Nanobody design against a Burkholderia glutaredoxin family protein

Target sequence: MAFTLYGRGWCHLCDEMQVALAPVAAEFHLPVTVIDIDTDPALVERYDEDVPVLLLDGVEMCRHRFDEGAVRTALSRRPAGSGA

Starting nanobody: QVQLVESGGGLVQAGGSLRLSCAASGYTSDIYIMGWFRQAPGKEREGVAAMKIITGTALYADSVKGRFTISRDKGKNTVYLQMDSLKPEDTATYYCAAFLGYSYREYEVQWGQGTQVTVSS

Every structure and outcome below is computed, and none rests on a binding measurement.

Design 1. Ala58Pro + Glu106Asp, made in the starting nanobody, our first reference. Binder Ala58 (CDR2) has no stable contact, while Glu106 (CDR3) hydrogen-bonds to and rests against target His29. The pair seems to diminish predicted affinity sharply. No reliable complex emerges, so neither substitution can be singled out.

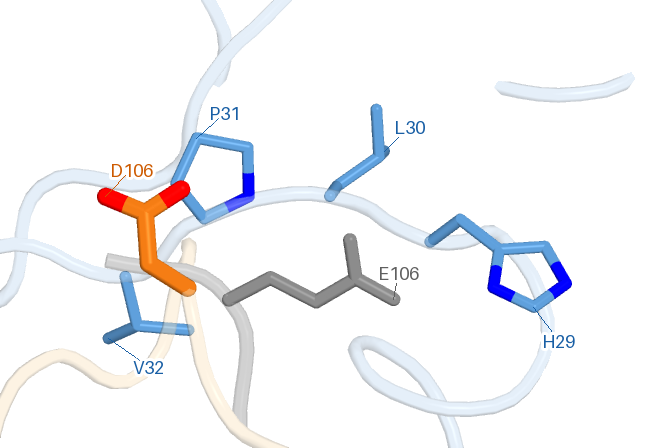
Glu106Asp overlaid on the reference pose, with the old side chain gray, the new one orange and target His29, Leu30, Pro31 and Val32 blue. Dashes in these pictures mark polar contacts in a single prediction; the discussion ignores those that don't recur across predictions.

Design 2. Thr57Pro + Tyr102Arg. Binder Thr57 (CDR2) lies against the target's helical His12, Asp15 and Glu16, hydrogen-bonding to Asp15; Tyr102 (CDR3) contacts target Val34. Modelled binding moves steeply downward, and the binder's placement becomes uncertain. Proline cannot donate the hydrogen bond, which may contribute.

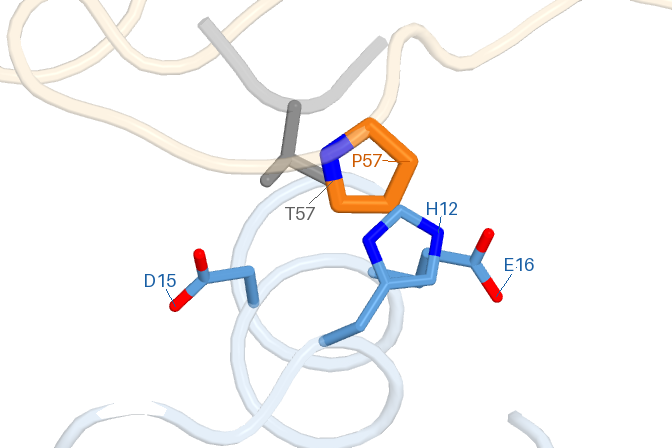
Thr57Pro overlaid on the reference pose, with target His12, Asp15 and Glu16.

Design 3. Ser103Asp + Arg105Tyr + Val109Ile, all in CDR3. Ser103 hydrogen-bonds to the backbone of target Val34, Arg105 pairs backbones with target Val32, and Val109 grazes target Ala26. The set underperforms the reference in prediction. Tyr105 keeps the pairing and Ile109 meets Ala26, but Asp103 disengages and binder Glu106 loses its hydrogen bond. The lost bonds may outweigh the added packing.

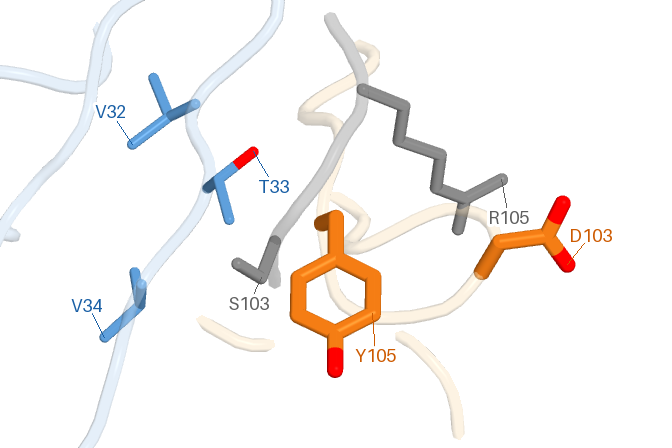
Arg105Tyr and Ser103Asp near target Val32, Thr33 and Val34, with the old binder overlaid on the new pose.

Design 4. Ser103Asp + Arg105Tyr + Glu106Asp. The old residues hydrogen-bond to target Val34, Val32 and His29, respectively. In silico, the set should lower affinity. All three replacements only skim the target, and binder Tyr104 loses its backbone pairing with target Val32, suggesting that CDR3 loosens from the strand.

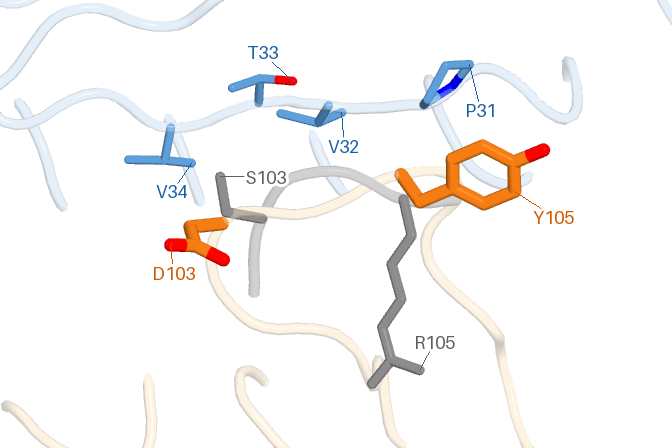
Ser103Asp and Arg105Tyr beside target Pro31 through Val34.

Design 5. Ile33Tyr + Arg105Ile + Glu106Asn. Ile33 (CDR1) sits against target Val19, while the other two bond to target Val32 and His29. In this binder, the set greatly reduces predicted binding. The model settles on no dependable arrangement; tyrosine may crowd the helix, but its effect is not isolated.

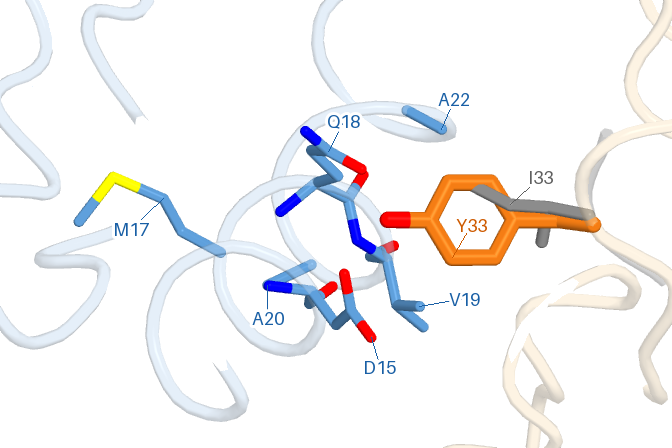
Ile33Tyr overlaid on the reference pose, near target Gln18, Val19 and Ala22.

Design 6. Tyr102Thr. The binder's tyrosine leans on target Val34. The substitution seems to hurt modelled binding. Thr102 holds no lasting contact, and binder Ser103 and Glu106 lose their hydrogen bonds to the target. In this version of CDR3, the ring probably steadies its neighbours.

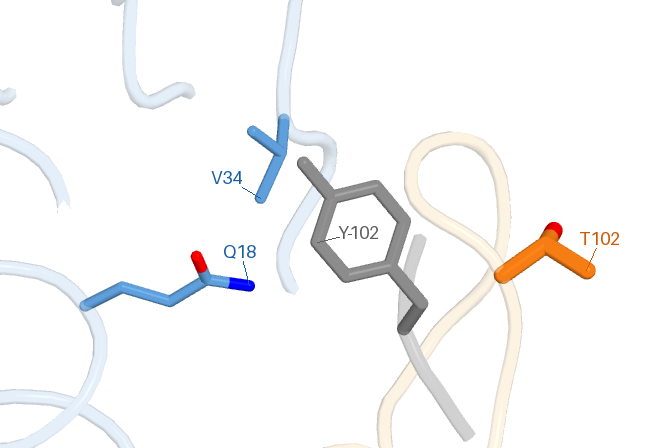
Tyr102Thr with target Gln18 and Val34.

Design 7. Ile33Val + Tyr104Thr + Glu106Pro. The old residues engage target Val19, the Val32 backbone and His29, respectively. The set seems to enhance predicted affinity and becomes the reference. Val33 contacts target Val19 and Ala22, and Pro106 target His29 and Leu30. Binder positions 103 and 104 lose their strand bonds, but binder Tyr107 pairs backbones with target Leu30 and joins binder Val109 against target Ala26. Proline may stiffen CDR3 in this shifted arrangement, though credit cannot be divided.

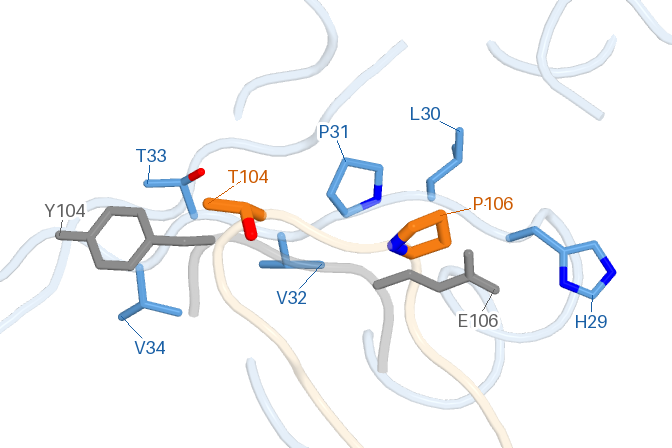
Glu106Pro and Tyr104Thr along target His29 through Val34.

Design 8. Val109Ile. The binder's valine now rests on target Ala26. Per the model, binding moves far downward. Ile109 still contacts Ala26, but binder Pro106 leaves target Leu30. The extra carbon may displace the loop, although the contacts hardly explain so large a drop.

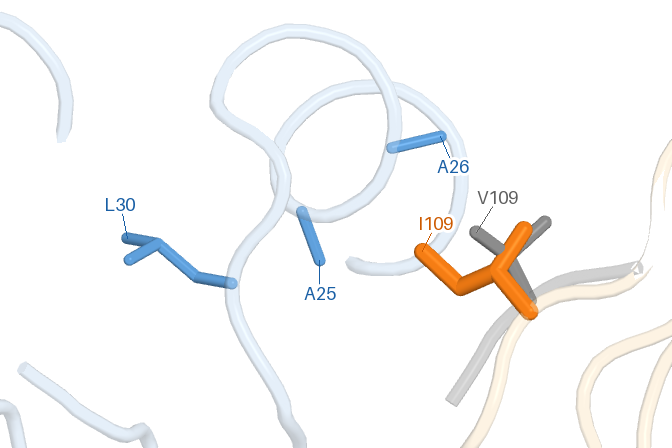
Val109Ile near target Ala25, Ala26 and Leu30, with the old binder overlaid on the new pose.

Design 9. Leu59Ile + Tyr102Phe. Leu59 (CDR2) covers target Glu16, Val19 and Ala20, while Tyr102 now only brushes target Val32. The pair outperforms the reference in prediction and is carried forward. Both new residues keep the same partners, leaving the gain unexplained.

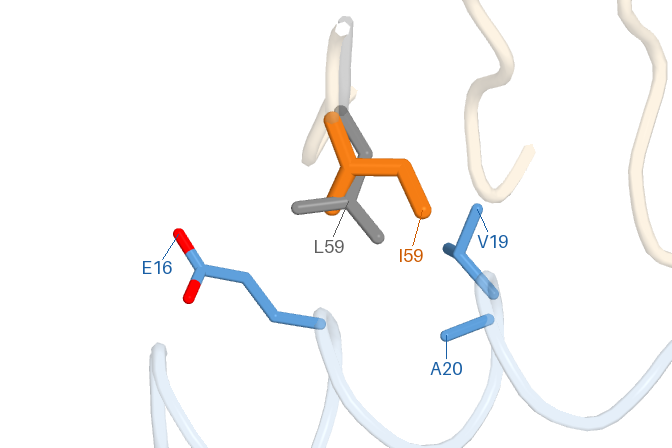
Leu59Ile with target Glu16, Val19 and Ala20.

Design 10. Ser103Asp + Tyr107Val. Ser103 skims target Pro31 through Thr33; Tyr107 contacts target Ala22, Ala25, Ala26 and Val32 and pairs with the Leu30 backbone. In silico, the pair should raise affinity, and it becomes the reference. Asp103 pairs backbones with Val32, while Val107 retains Ala25, Ala26 and the Leu30 bond. Binder Phe102 gains target Gln18 and Ala22, and binder Thr57 gains target His12. The smaller valine may let CDR3 settle closer.

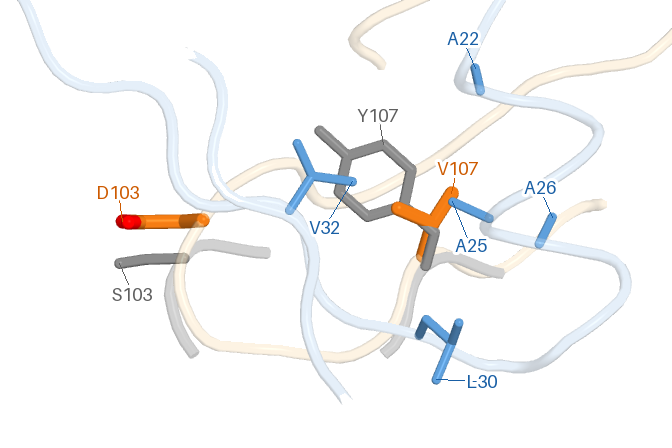
Tyr107Val and Ser103Asp with target Ala22, Ala25, Ala26, Leu30 and Val32.

Design 11. Ala50Glu + Val107Thr. Ala50 (CDR2) grazes target Val19, and Val107 holds target Ala25, Ala26 and Leu30. In this binder, the pair strongly reduces computed binding. No trustworthy placement results. Both substitutions bring polar groups toward nonpolar surface, where shedding water is probably costly.

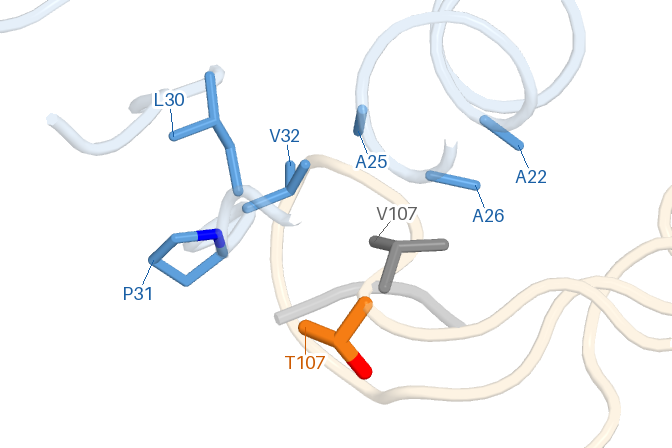
Val107Thr overlaid on the reference pose, near target Ala25, Ala26 and Leu30.

Design 12. Val33Gln + Ile59Leu + Val107Tyr. Val33 and Ile59 flank target Val19, while Val107 covers target Ala25 and Ala26. The set seems to hurt predicted binding severely, and the interface is left unresolved. Glutamine may suit the nonpolar helix face poorly, and tyrosine restores bulk at position 107.

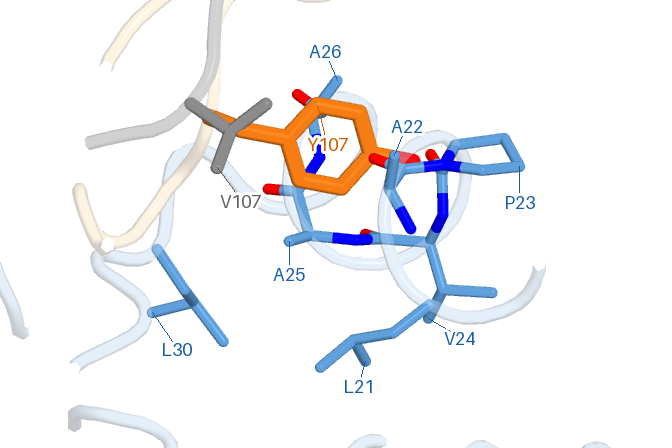
Val107Tyr overlaid on the reference pose, with target Leu21 through Ala26 and Leu30.

Design 13. Phe99Leu. This CDR3 ring spans target Ala22, Pro23 and Ala26. The substitution seems to diminish predicted affinity. Leucine reaches only Ala22, suggesting that this patch of small side chains needs a broad ring to cover it.

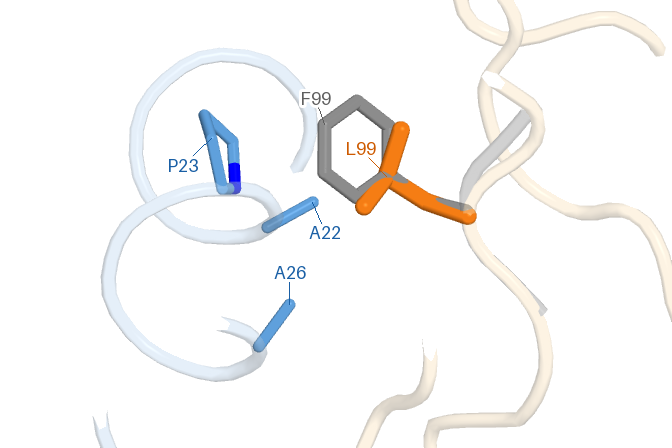
Phe99Leu with target Ala22, Pro23 and Ala26.

Design 14. Ile59Leu. The isoleucine contacts target Glu16, Val19 and Ala20. Modelled binding moves neither up nor down appreciably, so Ile59 stays. Leucine covers the same residues. Either isomer apparently serves, hinting that Phe102 mattered more in design 9.

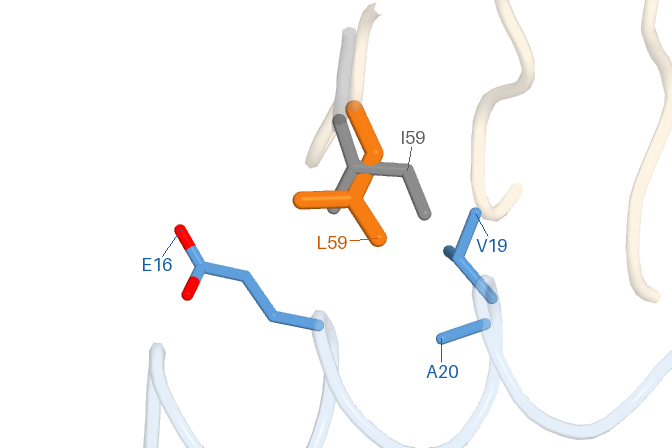
Ile59Leu with target Glu16, Val19 and Ala20.

Design 15. Met51Phe + Val107Ser. Met51 (CDR2) lightly touches target Val19, and Val107 engages target Ala25, Ala26 and Leu30. The pair underperforms the reference by a wide predicted margin and yields no reliable complex. Serine may cover the alanines poorly, or phenylalanine may distort CDR2.

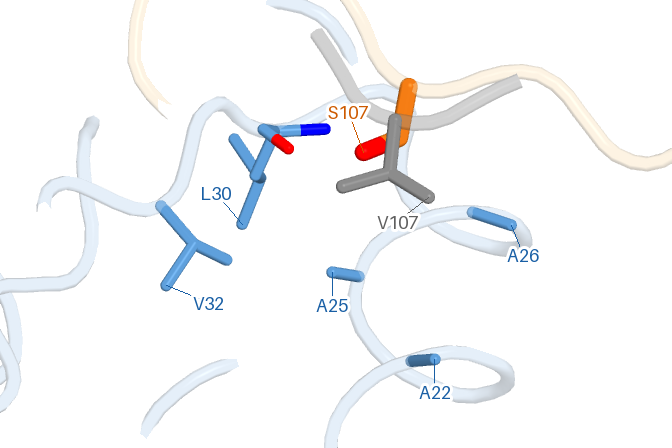
Val107Ser overlaid on the reference pose, near target Ala25, Ala26 and Leu30.

Design 16. Asp103Thr. The aspartate pairs backbones with target Val32. In silico, affinity should hardly change, and Asp103 stays. Thr103 instead makes a backbone hydrogen bond to target Thr33. Binder Tyr32 takes over target Ala22 from binder Phe102 and loses its bond to target Gln18. These exchanges may roughly cancel.

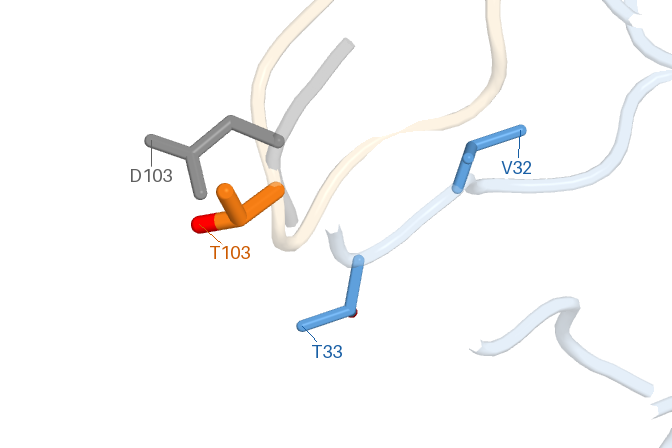
Asp103Thr with target Val32 and Thr33.

Design 17. Phe102Tyr + Pro106Asp. Phe102 contacts target Gln18, Ala22 and Val32, and Pro106 target His29 and Leu30. In this binder, the pair scarcely alters predicted binding and is not kept. Tyr102 trades Ala22 for target Val34, while binder Tyr32 shifts from Gln18 to Ala22. Asp106 keeps proline's partners, so proline appears dispensable here.

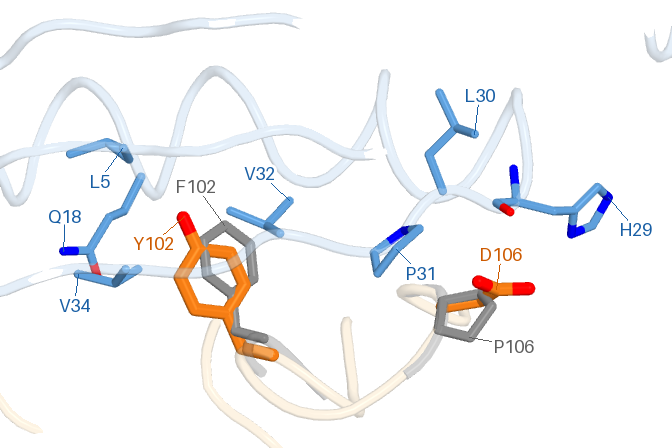
Phe102Tyr and Pro106Asp near target Gln18, His29, Leu30, Val32 and Val34.

Design 18. Phe102Thr. The ring lies against target Gln18, Ala22 and Val32. The substitution seems to help modelled binding and becomes the reference. Thr102 merely brushes Val32, but binder Lys52 now presses against Gln18, and binder Tyr32 gains Ala22 while losing its Gln18 hydrogen bond. Binder Asp103 moves its backbone bond to target Thr33. Threonine hurt in design 6, so the remodelled loop may no longer need a ring for support.

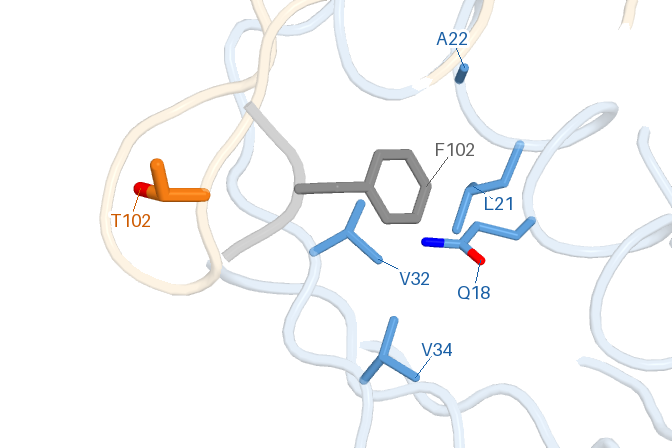
Phe102Thr with target Gln18, Leu21, Ala22, Val32 and Val34.

Design 19. Thr57Asn. The threonine contacts target Asp15 and Glu16, hydrogen-bonding to the former. The substitution seems to leave predicted affinity about intact, and Thr57 stays. Asparagine trades Glu16 for target His12 but keeps the Asp15 bond, which is probably what matters.

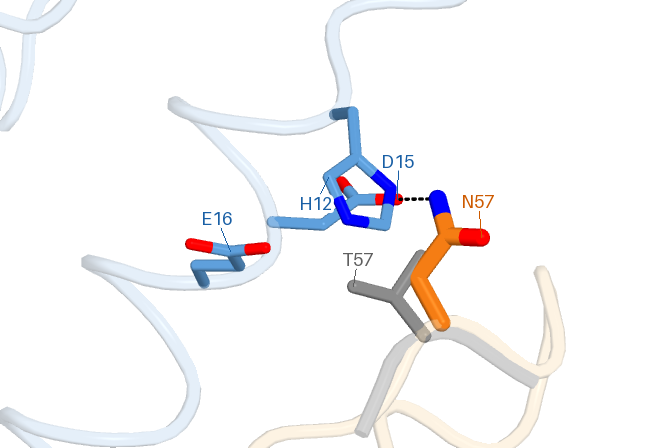
Thr57Asn with target His12, Asp15 and Glu16.

The best overall is design 18, predicted to bind far better than the start, with a confidently modelled interface. It carries Ile33Val + Leu59Ile + Tyr102Thr + Ser103Asp + Tyr104Thr + Glu106Pro + Tyr107Val.

Final sequence: QVQLVESGGGLVQAGGSLRLSCAASGYTSDIYVMGWFRQAPGKEREGVAAMKIITGTAIYADSVKGRFTISRDKGKNTVYLQMDSLKPEDTATYYCAAFLGTDTRPVEVQWGQGTQVTVSS

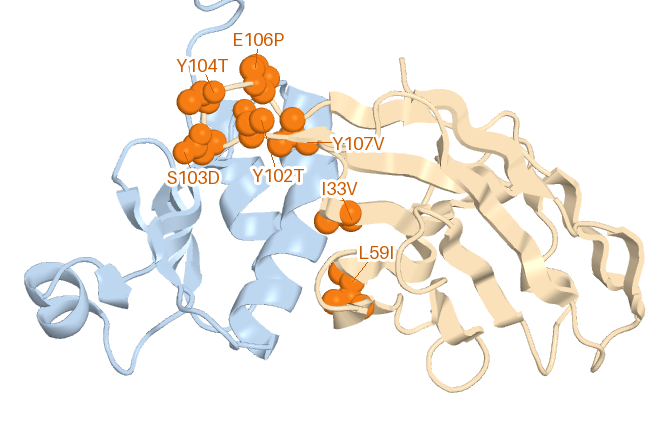
The final complex, with the target pale blue, the binder pale orange and side chains that differ from the start as orange spheres.

The predictions favor nonpolar cover for the target helix from Val19 to Ala26. The binder supplies it with aliphatic side chains at 33 and 59, compact valines at 107 and 109, and phenylalanines at 99 and framework position 37. At the helix's polar end, target Asp15 takes a salt bridge from binder Lys52 and hydrogen bonds from Thr55 and from threonine or asparagine at 57.

Along the target's adjoining loop and strand, the predictions favor backbone hydrogen bonds involving binder positions 103 and 107. Positions 103 and 106 accept more than one side chain, and 102 depends on context, preferring tyrosine to threonine in the starting loop but threonine to phenylalanine in the remodelled one. The clearest things to avoid are leucine at 99 and isoleucine at 109. Proline at 57 or 58, tyrosine or glutamine at 33, and small polar residues at 107 also look unfavorable, though each appears only alongside other substitutions.